# A nanobody against a Nocardiaceae nucleotidyltransferase family protein

The starting design is a 118-residue nanobody that sits across a loop and the neighbouring helices of its target, a nucleotidyltransferase family protein from Nocardiaceae.

Target sequence: MTVGHRSAVVLAAGDSRRLGVPKQLLPYRETTLLGATLDMVRSCGFDQIVMTLGKDAEAVRDQVDLAGLDAIEVEDSGSGCGSSLRSAVAAVDRRAGGLVLFLGDQPGIATSTVRRLLTQAEDGEGTSAQIVVTRYRGHAGHPFWLDRSVFPAVIRLRGDKGLWKLIASGRFGTATLEVDTAVPPDVDTWDDYLDLLSAAPT

Starting design: EVQLVESGGGLVQPGGSLRLSCAASGYTGSFLVMGWYRQAPGKGREFVAAITLLGITNYADSVKGRFTISRDNSKNTVYLQMNSLRAEDTAVYYCAAFSPDRRQSEYWGQGTQVTVSS

Modelled complex:
Amino acid sequence: MTVGHRSAVVLAAGDSRRLGVPKQLLPYRETTLLGATLDMVRSCGFDQIVMTLGKDAEAVRDQVDLAGLDAIEVEDSGSGCGSSLRSAVAAVDRRAGGLVLFLGDQPGIATSTVRRLLTQAEDGEGTSAQIVVTRYRGHAGHPFWLDRSVFPAVIRLRGDKGLWKLIASGRFGTATLEVDTAVPPDVDTWDDYLDLLSAAPT
Amino acid sequence: EVQLVESGGGLVQPGGSLRLSCAASGYTGSFLVMGWYRQAPGKGREFVAAITLLGITNYADSVKGRFTISRDNSKNTVYLQMNSLRAEDTAVYYCAAFSPDRRQSEYWGQGTQVTVSS
Repeated sequence: MTVGHRSAVVLAAGDSRRLGVPKQLLPYRETTLLGATLDMVRSCGFDQIVMTLGKDAEAVRDQVDLAGLDAIEVEDSGSGCGSSLRSAVAAVDRRAGGLVLFLGDQPGIATSTVRRLLTQAEDGEGTSAQIVVTRYRGHAGHPFWLDRSVFPAVIRLRGDKGLWKLIASGRFGTATLEVDTAVPPDVDTWDDYLDLLSAAPT
Repeated sequence: EVQLVESGGGLVQPGGSLRLSCAASGYTGSFLVMGWYRQAPGKGREFVAAITLLGITNYADSVKGRFTISRDNSKNTVYLQMNSLRAEDTAVYYCAAFSPDRRQSEYWGQGTQVTVSS
């Protein structure tokens, strides 16, 4: 099988702040939360990385290395991640058979998980899986694989829960990638961030 | 115990400058974020500026270009250089600091008065 063009999408358009600092720019190790997440994504060998940015785009461009990324500013970032994903899908290179979806606040995703996801998606001959969901000890999480055949439905999504509703609808063949670890933390609350900072190896 | 102590406030004419300082004592680690908030009479507390441990800054739109935040990590001290002051900058300015300690992650100073009056 020929390895096709590999595209990643990183959703980083959220408005969350702590003490006036955009979540994307909070410290993590020797870089920002978003910077660390992008370092992980870059290490996975994607040919294209599309990233969505919200109202803090200027600050992010000034302070995070976005070299080689297709950064897209989303006008209505407060209406949910469905809006960001719609905008990102339009920018996915036509050569890509699908995309791998990341959140901009999950630097703890293992690169081995991403490689396994891509292998499963690319070795899907004879299967009908159009979506591959990563499952961490019974809990669905990122990253996701979305086959290009899913893109027309993604463009119609609305709200924060739209992608989950699409997956649950049964409209598309769906498979899971089972990962025997706890779900990598994302940062929704300050406690989540502190948990991330206290996690070993970083 | 951790204490944040602000200094440098006072009375200044429009167009003038002040430099606020806030020193933390009793804390042995590094704060992830330090910043300044302000509260005018009868109004809520509003964000002014913040700086992360990595030196990344963010400013309220109303102060961009006039105020500069900086920090000295070796002294756990944050500064706010306020230039081109206006009457609407009149407020009590509070220092805030945010630590990685889950037991108490957020600290506030007692505030320092800045009055801009002709």

Numbering runs sequentially along each chain, without an antibody scheme. The target's L19, G20 and V21 lie against the binder's V33, Y37 and F47. CDR2 follows the same loop, with L54 on target P27, E30 and T31, and I56 on target L25, T32 and Q63. The binder's L32 and F98 meet target W190, while its R102 forms salt bridges with target D191 and D195, and its E106 pairs with target R18.

All structures and outcomes here are computed predictions, plausible but unverified by experiment. Each trial modifies the best design so far, called the reference.

## The CDR3 loop and the CDR2 flank

Trial 1 examines P100F, and predicted binding is greatly diminished. The binder's P100 only grazes target L194, yet with phenylalanine there the complex has no reliable pose. So slight a contact does not explain the loss; perhaps proline maintains the shape of CDR3, or the aromatic ring has no room.

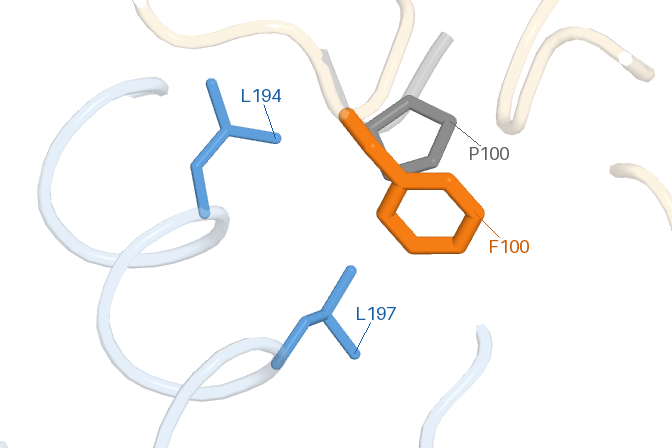
P100F beside target L194 and L197, with the old side chain gray, the new one orange and the target's residues blue. Throughout, dashed lines are the polar contacts of just the one model drawn; a bond that most other predictions lack is treated as absent in the text.

With I56R+F98I in place in trial 2, the target is predicted to be engaged far worse than by the reference. I56 had rested on target L25, T32 and Q63, and F98 on target R18, L19 and W190. The variant cannot be placed with confidence, and either the new charge or the loss of the ring could be responsible.

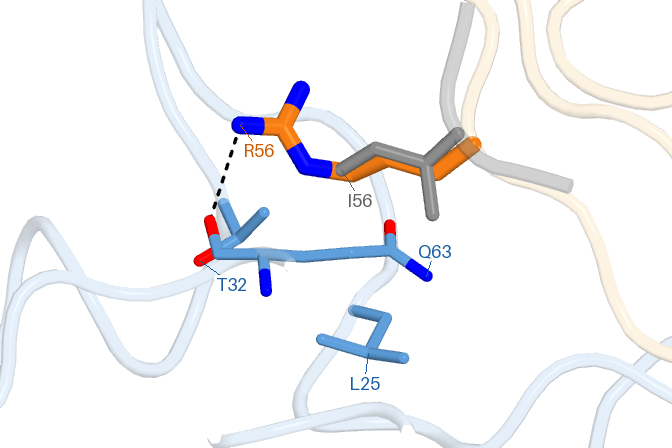
I56R with target L25, T32 and Q63.

The I56N variant of trial 3 is predicted to bind less strongly. Asparagine hydrogen-bonds to target Q63 and the backbone of target L25, and still lies against Q63, but gives up isoleucine's packing on L25 and T32. Polar groups must shed water to make such bonds, and here the return seems too small to replace the nonpolar contact.

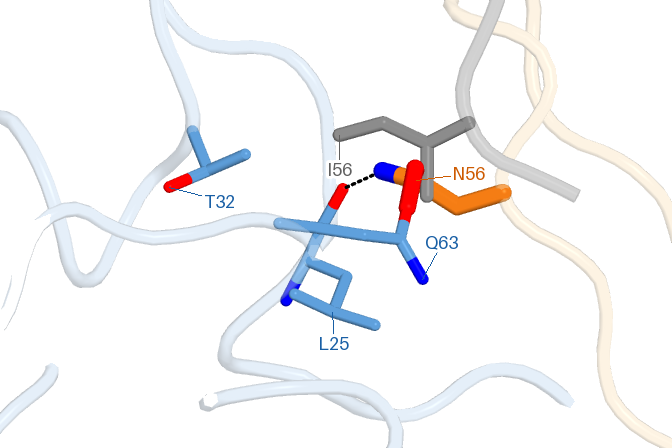
I56N with target L25, T32 and Q63.

In trial 4 the A97T variant, set against the reference, is a stronger predicted binder. Either side chain merely brushes target L19. The difference appears along the loop, where the binder's R102 gains a hydrogen bond to the backbone of target L194 and packing against target D195. The branched threonine may therefore act indirectly, by adjusting the base of CDR3. A97T is carried forward.

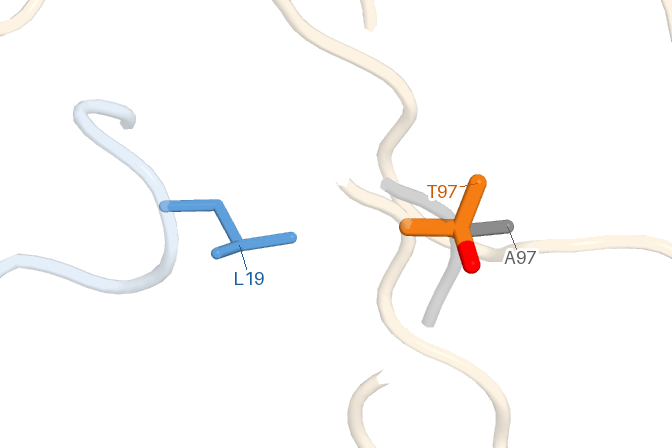
A97T near target L19.

## Around target L19, P27 and W190

By the model's reckoning, the L32A+S99G variant of trial 5 is a far weaker binder than the reference. L32 had covered target L197, whereas alanine meets target Y193. Position 99 still only skims target L194, but the binder's R102 loses its bond to that residue's backbone, and its E106 leaves target L19. A smaller hydrophobic surface and a looser CDR3 could both contribute.

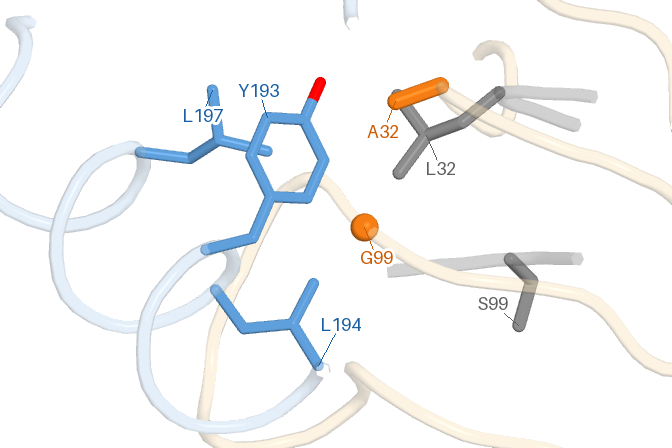
L32A+S99G with target Y193, L194 and L197.

In trial 6 the computed affinity of the L54D+P100D variant comes out far behind. L54 had lain across target P27, E30 and T31, with P100 at the edge of target L194, and no dependable pose remains. Aspartates near target E30 and D195 might be repelled, although losing the leucine surface or the proline's rigidity could matter as much.

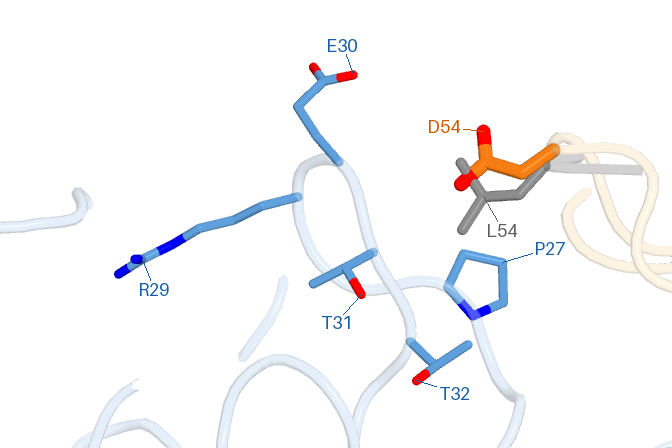
L54D, laid onto the earlier design's pose, with target P27, R29, E30, T31 and T32.

Trial 7 examines V33Q+F98W, which sharply diminishes modelled binding. Glutamine keeps valine's contact with target V21 but replaces packing on target L19 with a hydrogen bond to its backbone. F98 in this reference touches target R18, L19, W190 and Y193; tryptophan retains only W190. The binder's Y37 also loses target L19 and G20, suggesting that the larger pair upsets the fit around this loop.

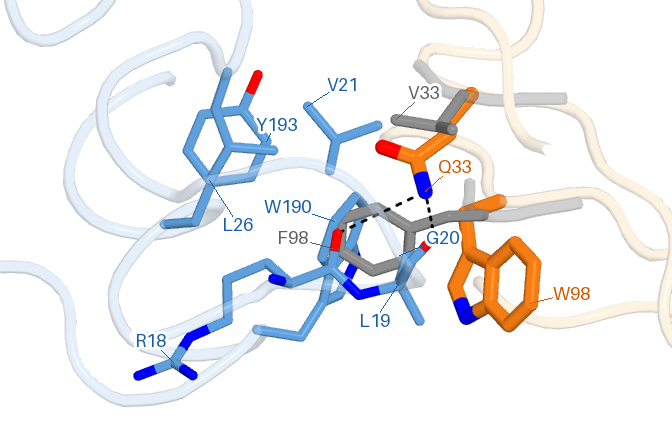
V33Q+F98W with target R18, L19, V21, W190 and Y193.

With N58Y+F98D in trial 8, expected engagement of the target is far worse. N58 had bonded to the backbone of target G20 and touched P22; tyrosine spreads over target V21, P22 and L25 and bonds to Q63. Aspartate at 98 keeps only target W190, and the binder's L54 and I56 lose target E30 and L25, respectively. Putting a charge in a largely nonpolar site is a plausible cost, but the tyrosine's own effect cannot be separated.

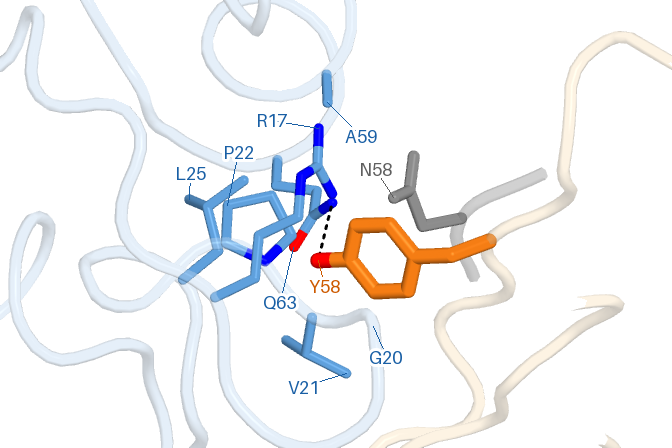
N58Y with target G20, V21, P22, L25 and Q63.

The F98N+S105T variant of trial 9 is expected to bind less strongly. Asparagine still reaches target R18, L19 and W190, but not Y193. Threonine trades serine's hydrogen bond to target R18 for contact with W190. The binder's R102 gains a salt bridge to target D191, apparently too little to offset a more polar residue at 98, the lost hydrogen bond, or both.

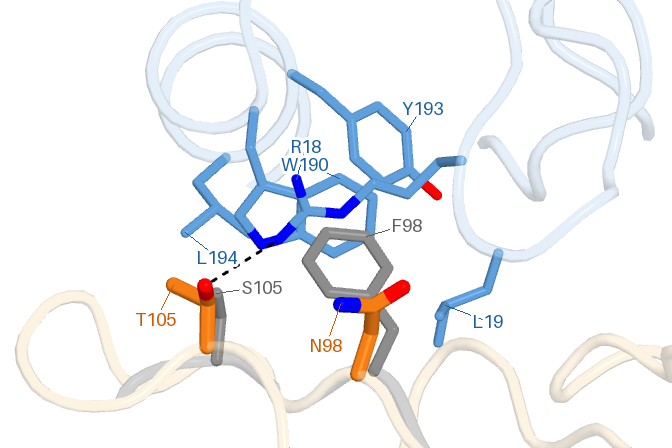
F98N+S105T with target R18, L19, W190 and Y193.

In trial 10 the I56T+S105P variant, set against the reference, is a much weaker predicted binder. Its placement is uncertain, so only the old contacts offer clues. Threonine has less nonpolar surface to offer target L25 and Q63, while proline lacks the hydroxyl that serine can present to target R18 and also constrains the backbone.

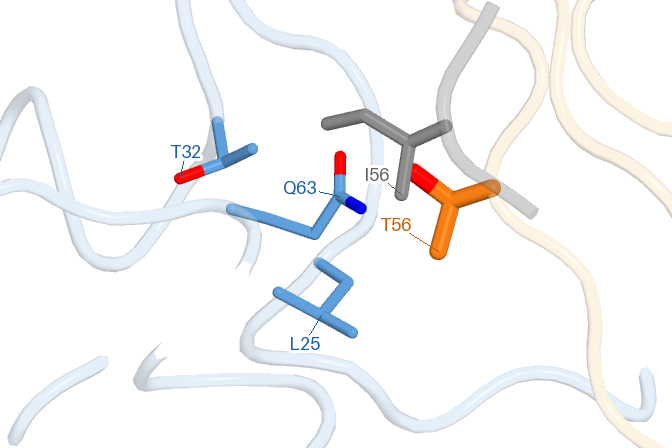
I56T with target L25, T32 and Q63.

## The face over target G20 and V21

By the model's reckoning, the V33I+R103D variant of trial 11 is a stronger binder than the reference. Isoleucine keeps target L19 and V21 and extends to R18. The binder's I56 picks up target T32, although its Y37 loses the bond to target G20. Position 103 makes no lasting contact before or after. Extra packing is a reasonable explanation, but the charge reversal could act at a distance or on the loop. Both edits join A97T in the reference.

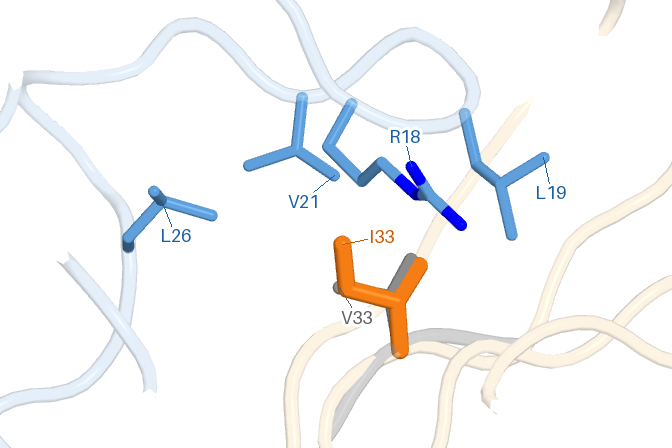
V33I with target R18, L19, V21 and L26.

In trial 12 the predicted affinity of the T52G+S105F variant comes out far behind. T52 had sat on target V21 and P27, whereas glycine scarcely reaches P27. Phenylalanine exchanges serine's bond to target R18 for packing on W190 and L194. The binder's I33 shifts from target R18 and L19 toward P27, which the binder's L54 leaves, perhaps a rearrangement around the space threonine vacates.

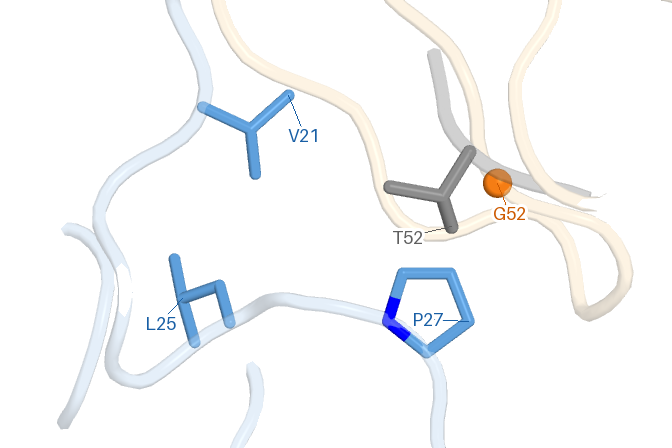
T52G with target V21, L25 and P27.

Trial 13 examines N58S+T97V, and predicted binding is essentially unaffected. Serine preserves the hydrogen bond to the backbone of target G20 and adds one to target R17, while giving up P22. Valine loses threonine's faint contact with target L19 but has a similar branched shape. Packing gains and losses elsewhere may roughly cancel. The reference keeps N58 and T97.

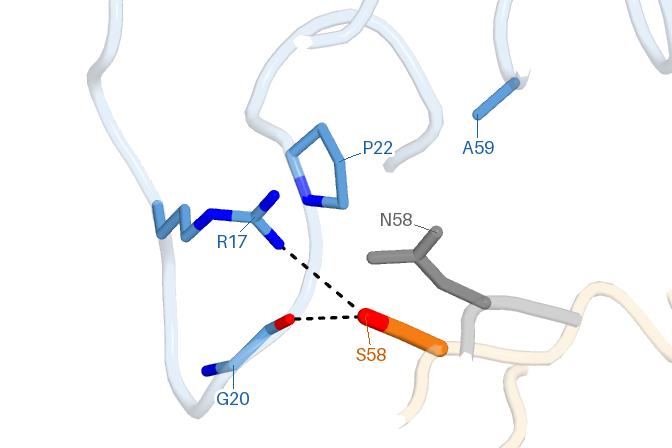
N58S with target R17, G20, P22 and A59.

## Between target P27 and the C-terminal helix

With L32D+A50G in place in trial 14, the target is predicted to be engaged far worse. In the reference, L32 spans target P27 and L197, and A50 lightly touches target L19 and V21. The variant finds no convincing pose. A carboxylate would be poorly accommodated between proline and leucine, and glycine may also loosen the start of CDR2.

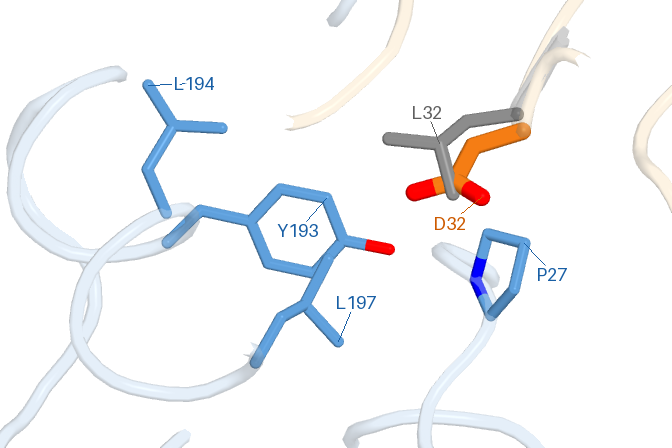
L32D with target P27, Y193, L194 and L197.

The T52L+S99F variant of trial 15 is predicted to bind much less strongly. T52 had fitted against target V21 and P27, while S99 hardly met target L194. Both replacements are bulkier, so crowding is possible, but there is no trustworthy pose in which to locate it.

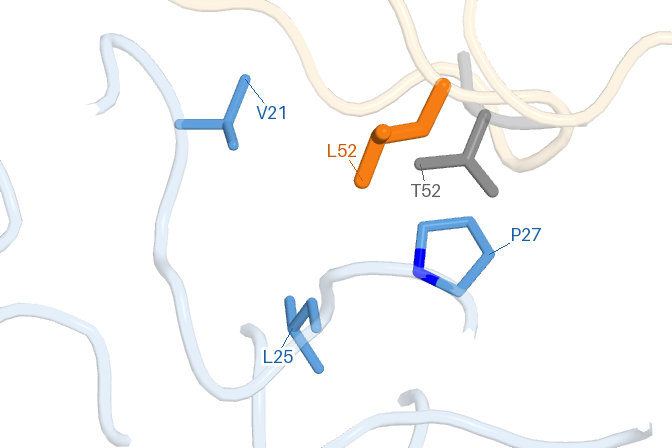
T52L with target V21, L25 and P27.

In trial 16 the R102Y variant, set against the reference, is a far weaker binder in the model. Tyrosine still lies on target L194 and hydrogen-bonds to the side chain and backbone of target D195, but arginine's salt bridge to D195 and bond to the L194 backbone are gone. The binder's L32 also moves from target L197 to Y193. This isolated edit suggests that neutral hydrogen bonds are a poor substitute for a flexible, positive side chain on this acidic helix.

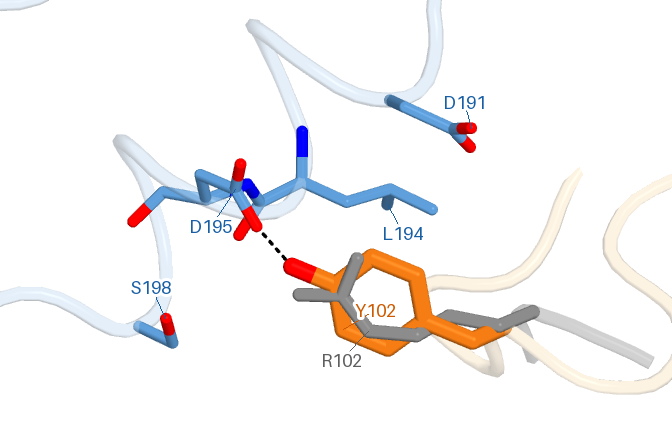
R102Y with target D191, L194, D195 and S198.

By the model's reckoning, the L53I+F98L variant of trial 17 is a stronger binder than the reference. L53 had no persistent contact, whereas isoleucine rests on target P27. F98, by now touching target R18 and Y193, gives way to a leucine against R18, L19 and W190. The binder's L32 gains target W190 and its R102 pairs with target D191, though R102 loses the L194 backbone and the binder's I33 loses target R18 and L19. Either edit, or both, may improve the hydrophobic fit, and both are carried forward.

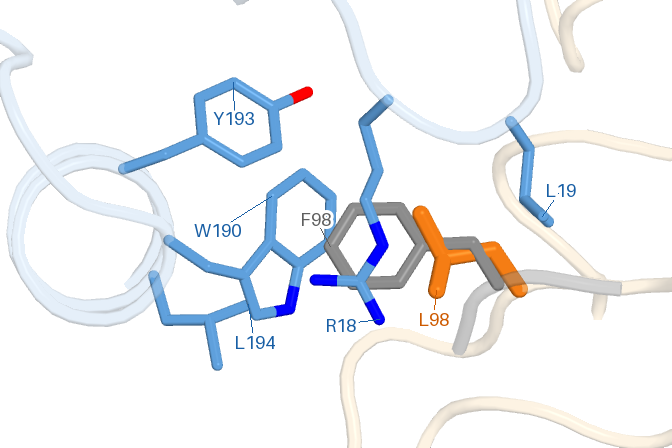
F98L with target R18, L19, W190, Y193 and L194.

In trial 18 the computed affinity of the I33P+I53G variant comes out far behind. The isoleucines had covered target V21 and P27, respectively, and the variant has no well-defined pose. Proline removes a backbone hydrogen-bond donor and glycine removes a side chain, so local structure and packing may both suffer. Neither edit is kept.

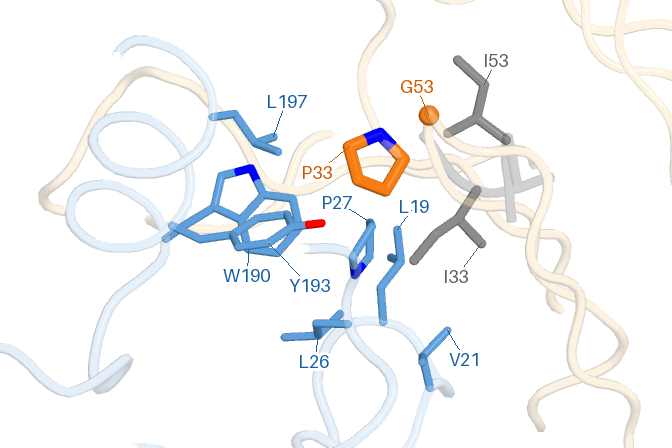
I33P+I53G with target L19, V21, P27 and W190.

## The whole interface

The best design is that of trial 17, carrying V33I+L53I+A97T+F98L+R103D. It is predicted to bind far better than the start, with a confidently modelled interface.

Final design: EVQLVESGGGLVQPGGSLRLSCAASGYTGSFLIMGWYRQAPGKGREFVAAITILGITNYADSVKGRFTISRDNSKNTVYLQMNSLRAEDTAVYYCATLSPDRDQSEYWGQGTQVTVSS

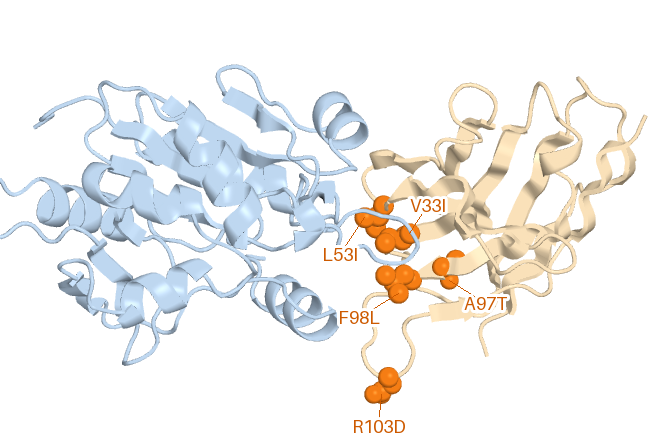
The final complex, with the target pale blue, the binder pale orange and the side chains that differ from the start as orange spheres.

The predictions favor medium-sized aliphatic side chains over the target's loop and the nonpolar face of its helix: binder L32 on target W190 and L197, I33 on target V21, I53 and L54 on target P27, I56 on target L25, T32 and Q63, and L98 among target R18, L19 and W190. The evidence is cleanest at 56, since the others changed only in pairs. The binder's Y37 and F47, never edited, cover target L19 and G20, and its compact T52 fits against target V21 and P27.

Around that packing, the predictions favor arginine at binder position 102, facing target D191 and D195, a small hydrogen-bonding residue at 58 for the target's G20 backbone, and serine at 105 for target R18. Within CDR3 they prefer threonine to alanine at 97 and proline to phenylalanine at 100, although neither position makes much contact.

They disfavor polar or charged replacements at the hydrophobic positions, even when new hydrogen bonds form, and the exchange of R102 for a neutral ring. Every variant that introduces an aromatic ring, enlarges one, or adds a glycine or proline is also predicted to bind worse, though most of those edits come with a partner that may share the blame.